# Reading a minibinder interface against a DUF5615 protein

An arginine, flanked along its strand by two more, sits at the heart of this site on the DUF5615 domain-containing protein from Methylobacterium. It offers a binder both a charged tip and a long hydrocarbon stem.

Target sequence: MKLVVDMNLSIAWIDALERRGFTAAHWSTIGPQDATDEAIMEWARANGAIVLTRDLDFGAALTRNALIAPSVIQLRCGRVELERHLALVTRVLSEHGGPLEIGAIITIEDERVRVRILDPNPIS

Starting minibinder, 70 residues: QKKVLSDYKNRVRWDIEVYDLKTGETAYFTLIADPKTKEAIVESESGNLSAKTIREVIEKAAADPGLILQ

That arginine is the target's Arg114, between Arg112 and Arg116. The binder's first strand pairs with their strand through backbone hydrogen bonds, while its helix reaches across the side chains. All structures and binding effects here are computed, and none is an experimental measurement.

## Mutant 1

Problem: Does changing the binder's Gln1 to Ile help or hurt?

Solution: It is predicted to hurt badly. Neither side chain keeps steady contact with the target from this terminal loop, so the contacts do not explain the loss. We keep the starting design.

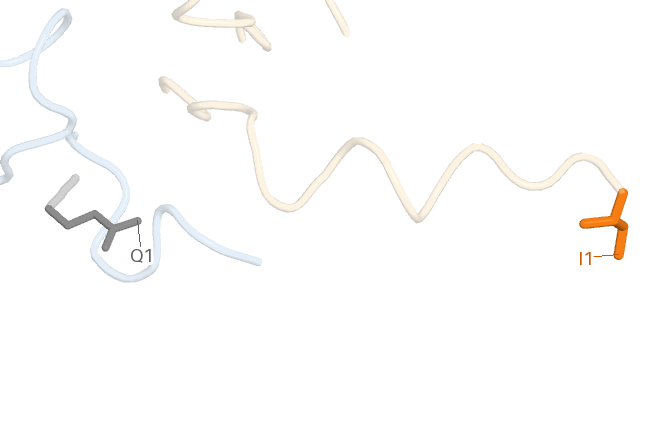
Gln1 to Ile, with the old side chain gray and the new one orange; target residues, otherwise blue, are too distant to appear. Throughout, dashed lines are the polar contacts of just the one model drawn; the text goes by what most predictions agree on, which may be fewer bonds.

## Mutant 2

Problem: What is the impact of Asp15 to Glu, Asn48 to Thr and Thr53 to Glu on binding strength?

Solution: Predicted strength increases greatly, making this the best design so far. In the binder's helix, Thr53 only grazes target Arg112, whereas Glu53 forms a salt bridge with it. On the first strand, Glu15 replaces glancing contacts with a backbone hydrogen bond to target Ile117. Loop position 48 has no steady contact either way, and packing on target Arg114 passes from binder Val57 to Ile16. Charge pairing and longer strand pairing plausibly contribute, but no edit is tested alone.

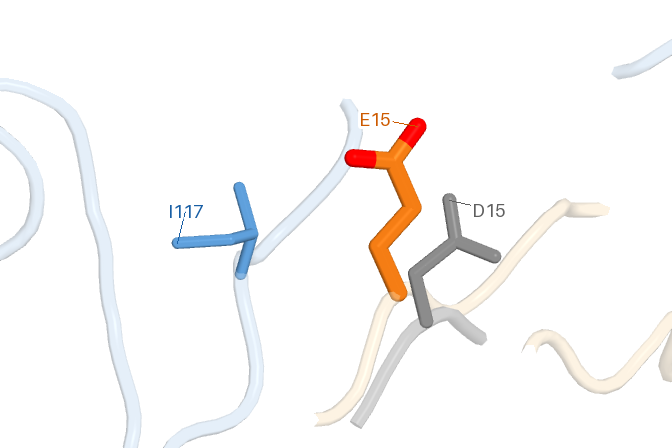
Asp15 to Glu, beside target Ile117.

## Mutant 3

Problem: Imagine the best design so far with Glu15 to Trp, Ile16 to Val and Asp64 to His. How would its affinity compare?

Solution: Modelled affinity is much lower, and the edits are dropped. Binder positions 15 and 16 keep their contacts. In the helix, His64 gives up aspartate's salt bridge to target Arg114 for packing and a hydrogen bond with target Leu56. The lost charge pair may outweigh these gains and new contacts with target Leu118 and Asp119, though the other edits could share the blame.

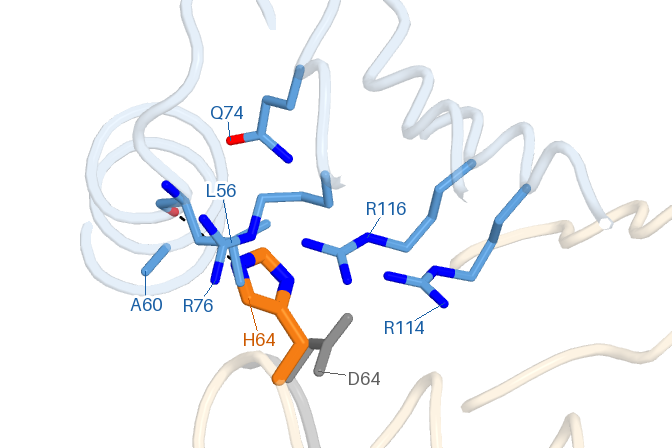
Asp64 to His, among target residues including Leu56, Arg114 and Arg116.

## Mutant 4

Problem: Do Glu15 to Phe and Tyr19 to Leu help or hurt?

Solution: They hurt severely in the prediction, which finds no reliable bound arrangement, so neither stays. The binder's strand residue Tyr19 rests against target Val113 and hydrogen-bonds to target His96. Leucine lacks both ring and hydroxyl, a possible cause that cannot be separated from the edit at 15.

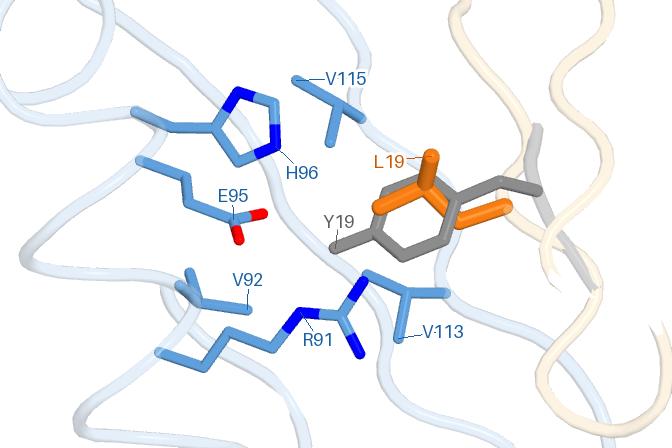
Tyr19 to Leu, near target His96, Val113 and Val115.

## Mutant 5

Problem: How do Arg13 to Pro and Glu15 to Tyr affect binding strength?

Solution: Computed strength falls sharply, and both are discarded. Binder Tyr15 keeps the backbone bond to target Ile117 and adds packing there, but binder positions 13 and 32 lose their hold on target Ile123. Proline has no backbone NH and often disturbs strands, which may matter here.

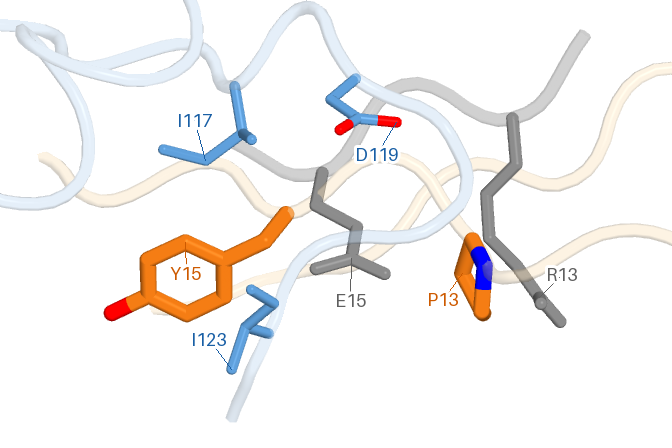
Glu15 to Tyr and Arg13 to Pro, with target Ile117, Asp119 and Ile123.

## Mutant 6

Problem: Suppose the only differences are Asn10 to Thr and Ala61 to Leu. How would affinity compare?

Solution: Expected affinity is far below that of the best design so far, which stands. The binder's loop residue Asn10 brushes target Pro122, and its helical Ala61 brushes target Arg114. The mutant cannot be placed with confidence, so crowding of that arginine by leucine is only a guess.

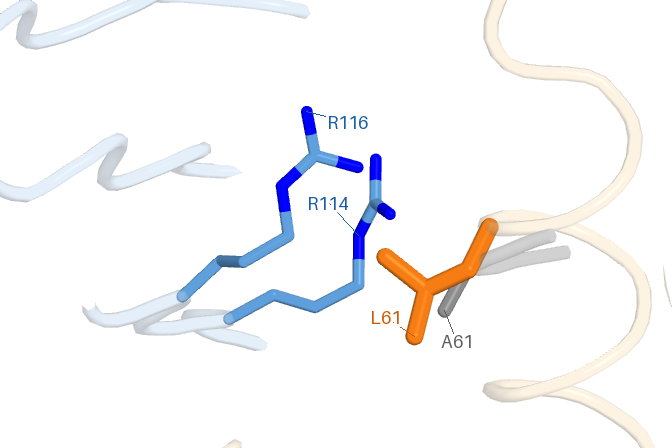
Ala61 to Leu, beside target Arg114 and Arg116.

## Mutant 7

Problem: Do Val18 to Glu and Lys60 to Met help or hurt?

Solution: They are predicted to hurt greatly, leaving no dependable pose, and are rejected. Binder Val18 lies against target Arg112 and Arg114, while binder Lys60 forms a salt bridge with target Glu109. Glutamate near arginines sounds attractive, but this strand position may need a nonpolar group against their stems. Methionine, meanwhile, cannot keep the charge pair.

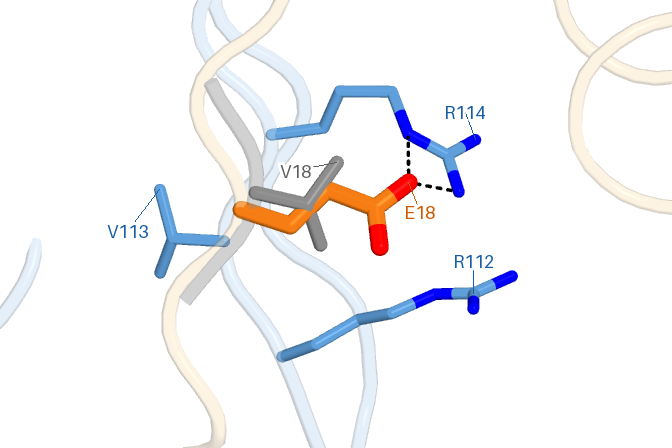
Val18 to Glu, with target Arg112, Val113 and Arg114.

## Mutant 8

Problem: What does Lys60 to Tyr alone do to binding strength?

Solution: Modelled strength decreases steeply, so lysine stays. From the binder's helix it both packs against target Glu109 and complements its charge; with tyrosine, no convincing complex emerges. Lost positive charge would fit both this result and the previous one, although the ring's bulk may also count.

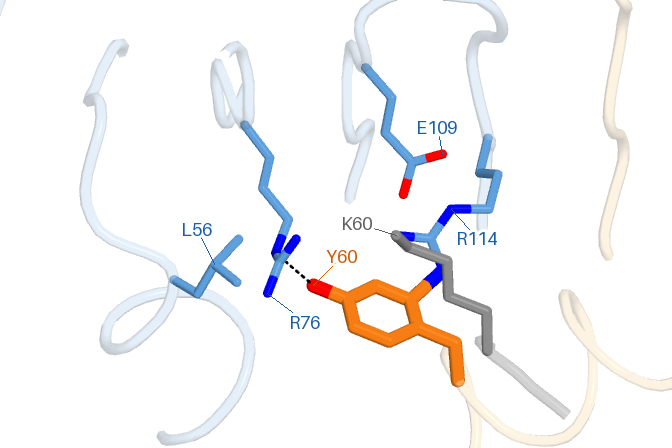
Lys60 to Tyr, with target Leu56, Arg76, Glu109 and Arg114.

## Mutant 9

Problem: Picture a version differing only by Asp64 to Glu. How would its affinity compare?

Solution: Predicted affinity is roughly unchanged, and Asp64 is retained. Either acid bridges to target Arg114 while sitting near the like-charged target Glu109. Glutamate adds packing on target Leu56, and binder Arg13 loses contact with target Ile123. Charge seems to matter more than length here.

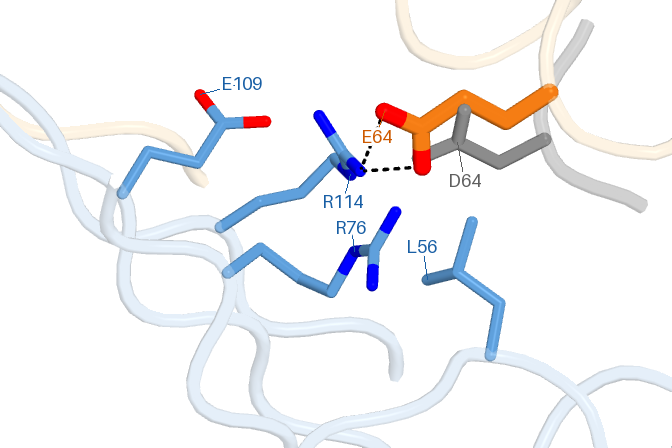
Asp64 to Glu, with target Leu56, Arg76, Glu109 and Arg114.

## Mutant 10

Problem: Does Lys38 to Gln help or hurt?

Solution: It helps predicted binding and is carried forward. On the binder's third strand, Lys38 has no lasting contact, while Gln38 just reaches target Arg64. Removing a positive charge may ease repulsion. Elsewhere, binder Val12 meets target Pro120 and binder Arg13 engages target Asn121, while Glu15 loses its backbone bond to target Ile117.

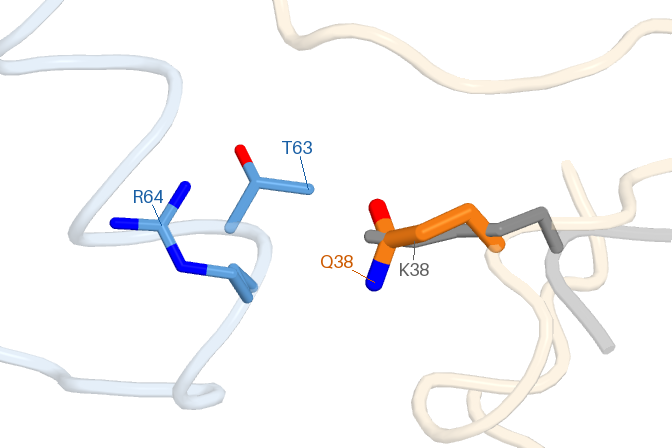
Lys38 to Gln, near target Thr63 and Arg64.

## Mutant 11

Problem: What is the impact of Val12 to Leu and Gln38 to Gly?

Solution: Computed binding strength increases, giving a new best design so far. On the first strand, Leu12 keeps valine's contact with target Pro120 and also reaches target Ala66; Gly38 makes no steady contact. Binder Trp14 gains a hydrogen bond to the backbone of target Leu118, while bonds to target Asn121 and Ile123 disappear. Fuller nonpolar packing is a reasonable explanation, but glycine may contribute.

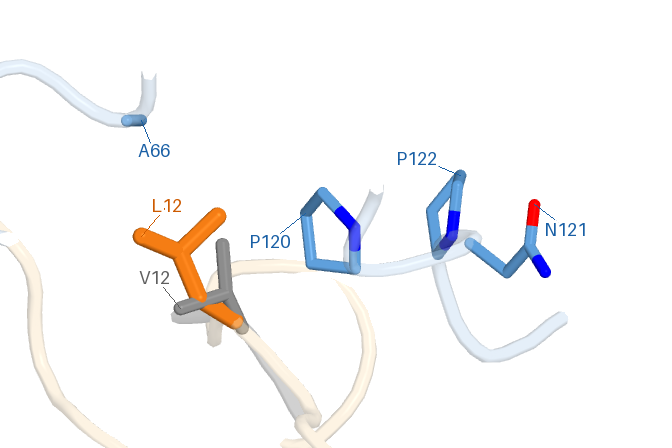
Val12 to Leu, with target Ala66, Pro120, Asn121 and Pro122.

## Mutant 12

Problem: Imagine changing only Glu17 to Asp. How would affinity compare?

Solution: Expected affinity is comparable, and Glu17 remains. Both residues pair with target Val115 through the backbone, which probably explains why shortening the side chain matters little. Binder Ala61 loses its packing on target Arg114 without evident cost.

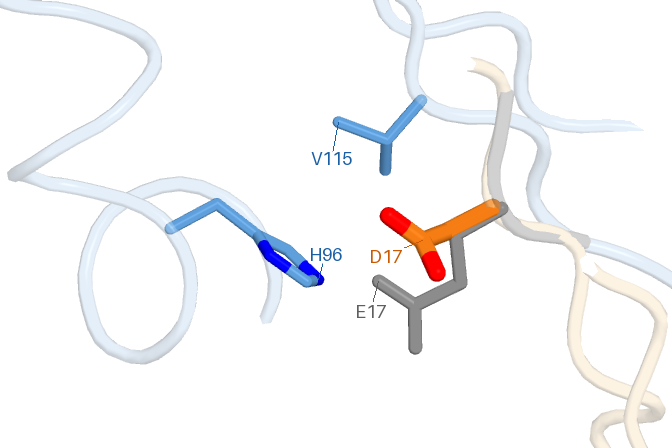
Glu17 to Asp, beside target His96 and Val115.

## Mutant 13

Problem: Do Tyr19 to Ile, Asp20 to Ala and Val57 to Glu help or hurt?

Solution: They hurt modelled binding greatly, and none is kept. The charges look favorable: Ala20 removes an acid near target Glu111, and helical Glu57 trades packing on target Arg112 for salt bridges to it and Arg114. However, Ile19 loses tyrosine's packing and hydrogen bond with target His96, binder Leu12 and Trp14 leave target Pro120, and binder Lys60 nears the positive target Arg114. These costs apparently dominate.

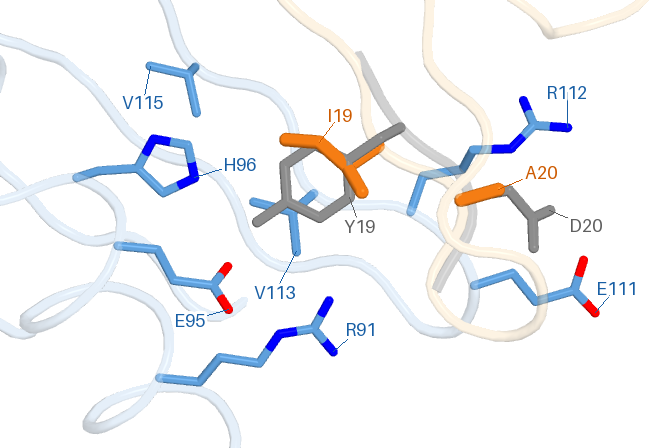
Tyr19 to Ile and Asp20 to Ala, near target His96, Glu111, Arg112 and Val113.

## Mutant 14

Problem: How do Glu17 to Tyr, Tyr19 to Gln and Pro65 to Asn affect binding strength?

Solution: Predicted strength drops a long way, so the edits are set aside. Tyr17 packs against target His96 and Val115, but Gln19 gives up tyrosine's side-chain contacts for a hydrogen bond to target Arg91. In the loop, Asn65 exchanges packing on target Thr63 for a hydrogen bond to target Arg116. Contact with target Pro120 again disappears. The new polar bonds seem not to repay the lost packing.

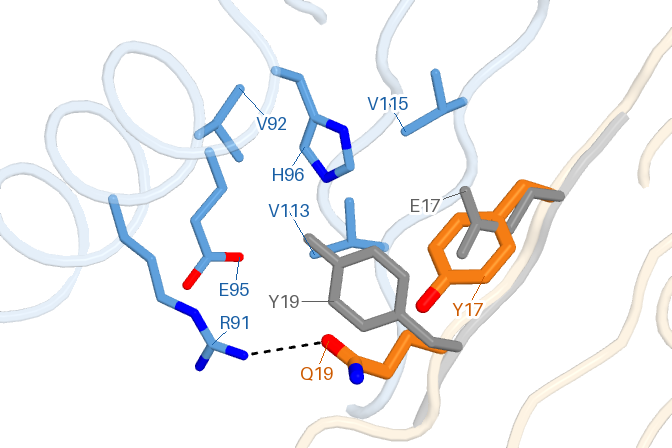
Tyr19 to Gln and Glu17 to Tyr, near target Arg91, His96, Val113 and Val115.

## Mutant 15

Problem: Consider a version differing only by Ile16 to Trp. How would its affinity compare?

Solution: Computed affinity is far lower, and isoleucine stays. It nestles against target Arg114 and Arg116 from the binder's first strand, whereas the tryptophan mutant finds no trustworthy pose. The spot may demand a particular shape.

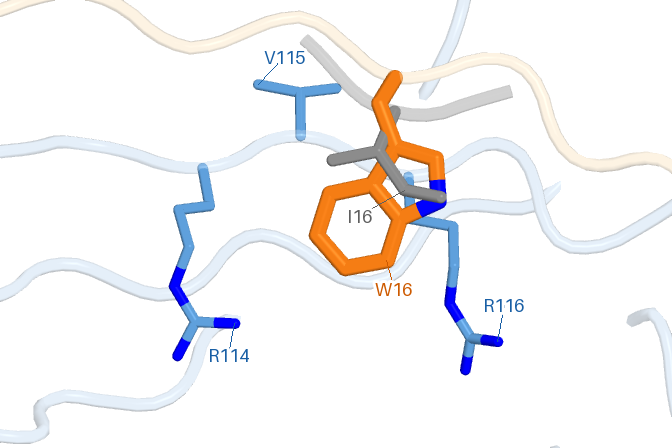
Ile16 to Trp, with target Arg114, Val115 and Arg116.

## Mutant 16

Problem: Do Ile16 to Leu and Tyr19 to Ile help or hurt?

Solution: They are predicted to hurt badly, and neither is adopted. No reliable complex is available to inspect. Leucine changes the branching against target Arg114 and Arg116, and isoleucine cannot supply tyrosine's hydrogen bond to target His96. Either could be responsible.

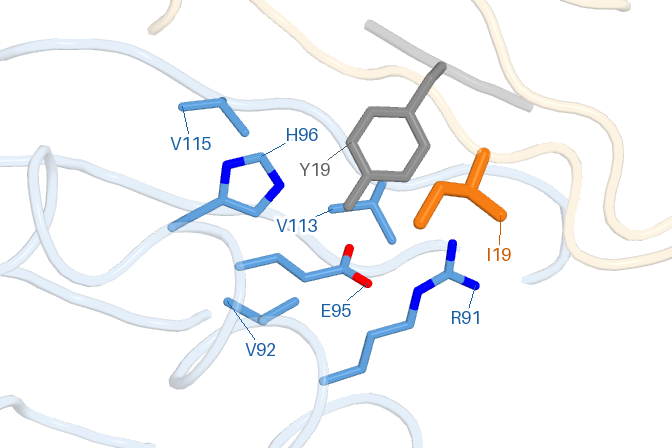
Tyr19 to Ile, near target His96, Val113 and Val115.

## What the target wants

The best design overall is mutant 11, predicted to bind far better than the start. It carries Val12 to Leu, Asp15 to Glu, Lys38 to Gly, Asn48 to Thr and Thr53 to Glu.

Final sequence: QKKVLSDYKNRLRWEIEVYDLKTGETAYFTLIADPKTGEAIVESESGTLSAKEIREVIEKAAADPGLILQ

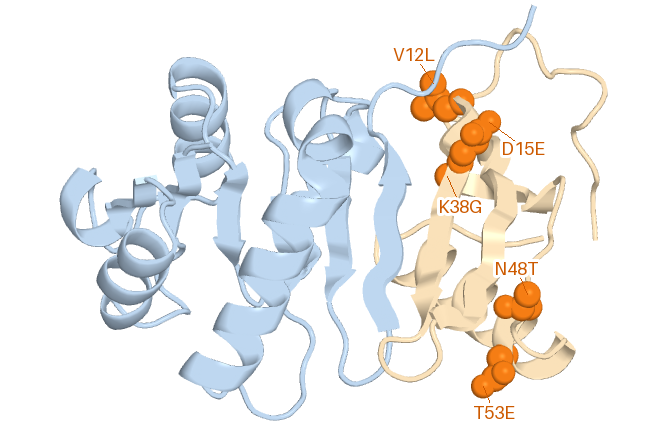
The final complex, with the target pale blue, the binder pale orange and side chains that differ from the start as orange spheres.

The predictions favor a binder strand that pairs with the target's backbone and covers it with well-fitted side chains. Binder Leu12 and Trp14 meet target Pro120, Ile16 and Val18 lie on the target's arginines, Tyr19 reaches target His96, and the adjoining Leu21 packs against target Leu88. Every mutant lacking Tyr19 fares much worse, although each also carries other edits.

From the binder's helix, they favor complementary charges: Glu53 for target Arg112, Lys60 for target Glu109, and either acid at 64 for target Arg114. Position 17 tolerates either acid, and position 38 does better uncharged. The predictions argue against aromatic rings at 16 or 60 and, less certainly, against proline at 13, charge at 18, bulk at 61, or trading established packing for extra polar bonds.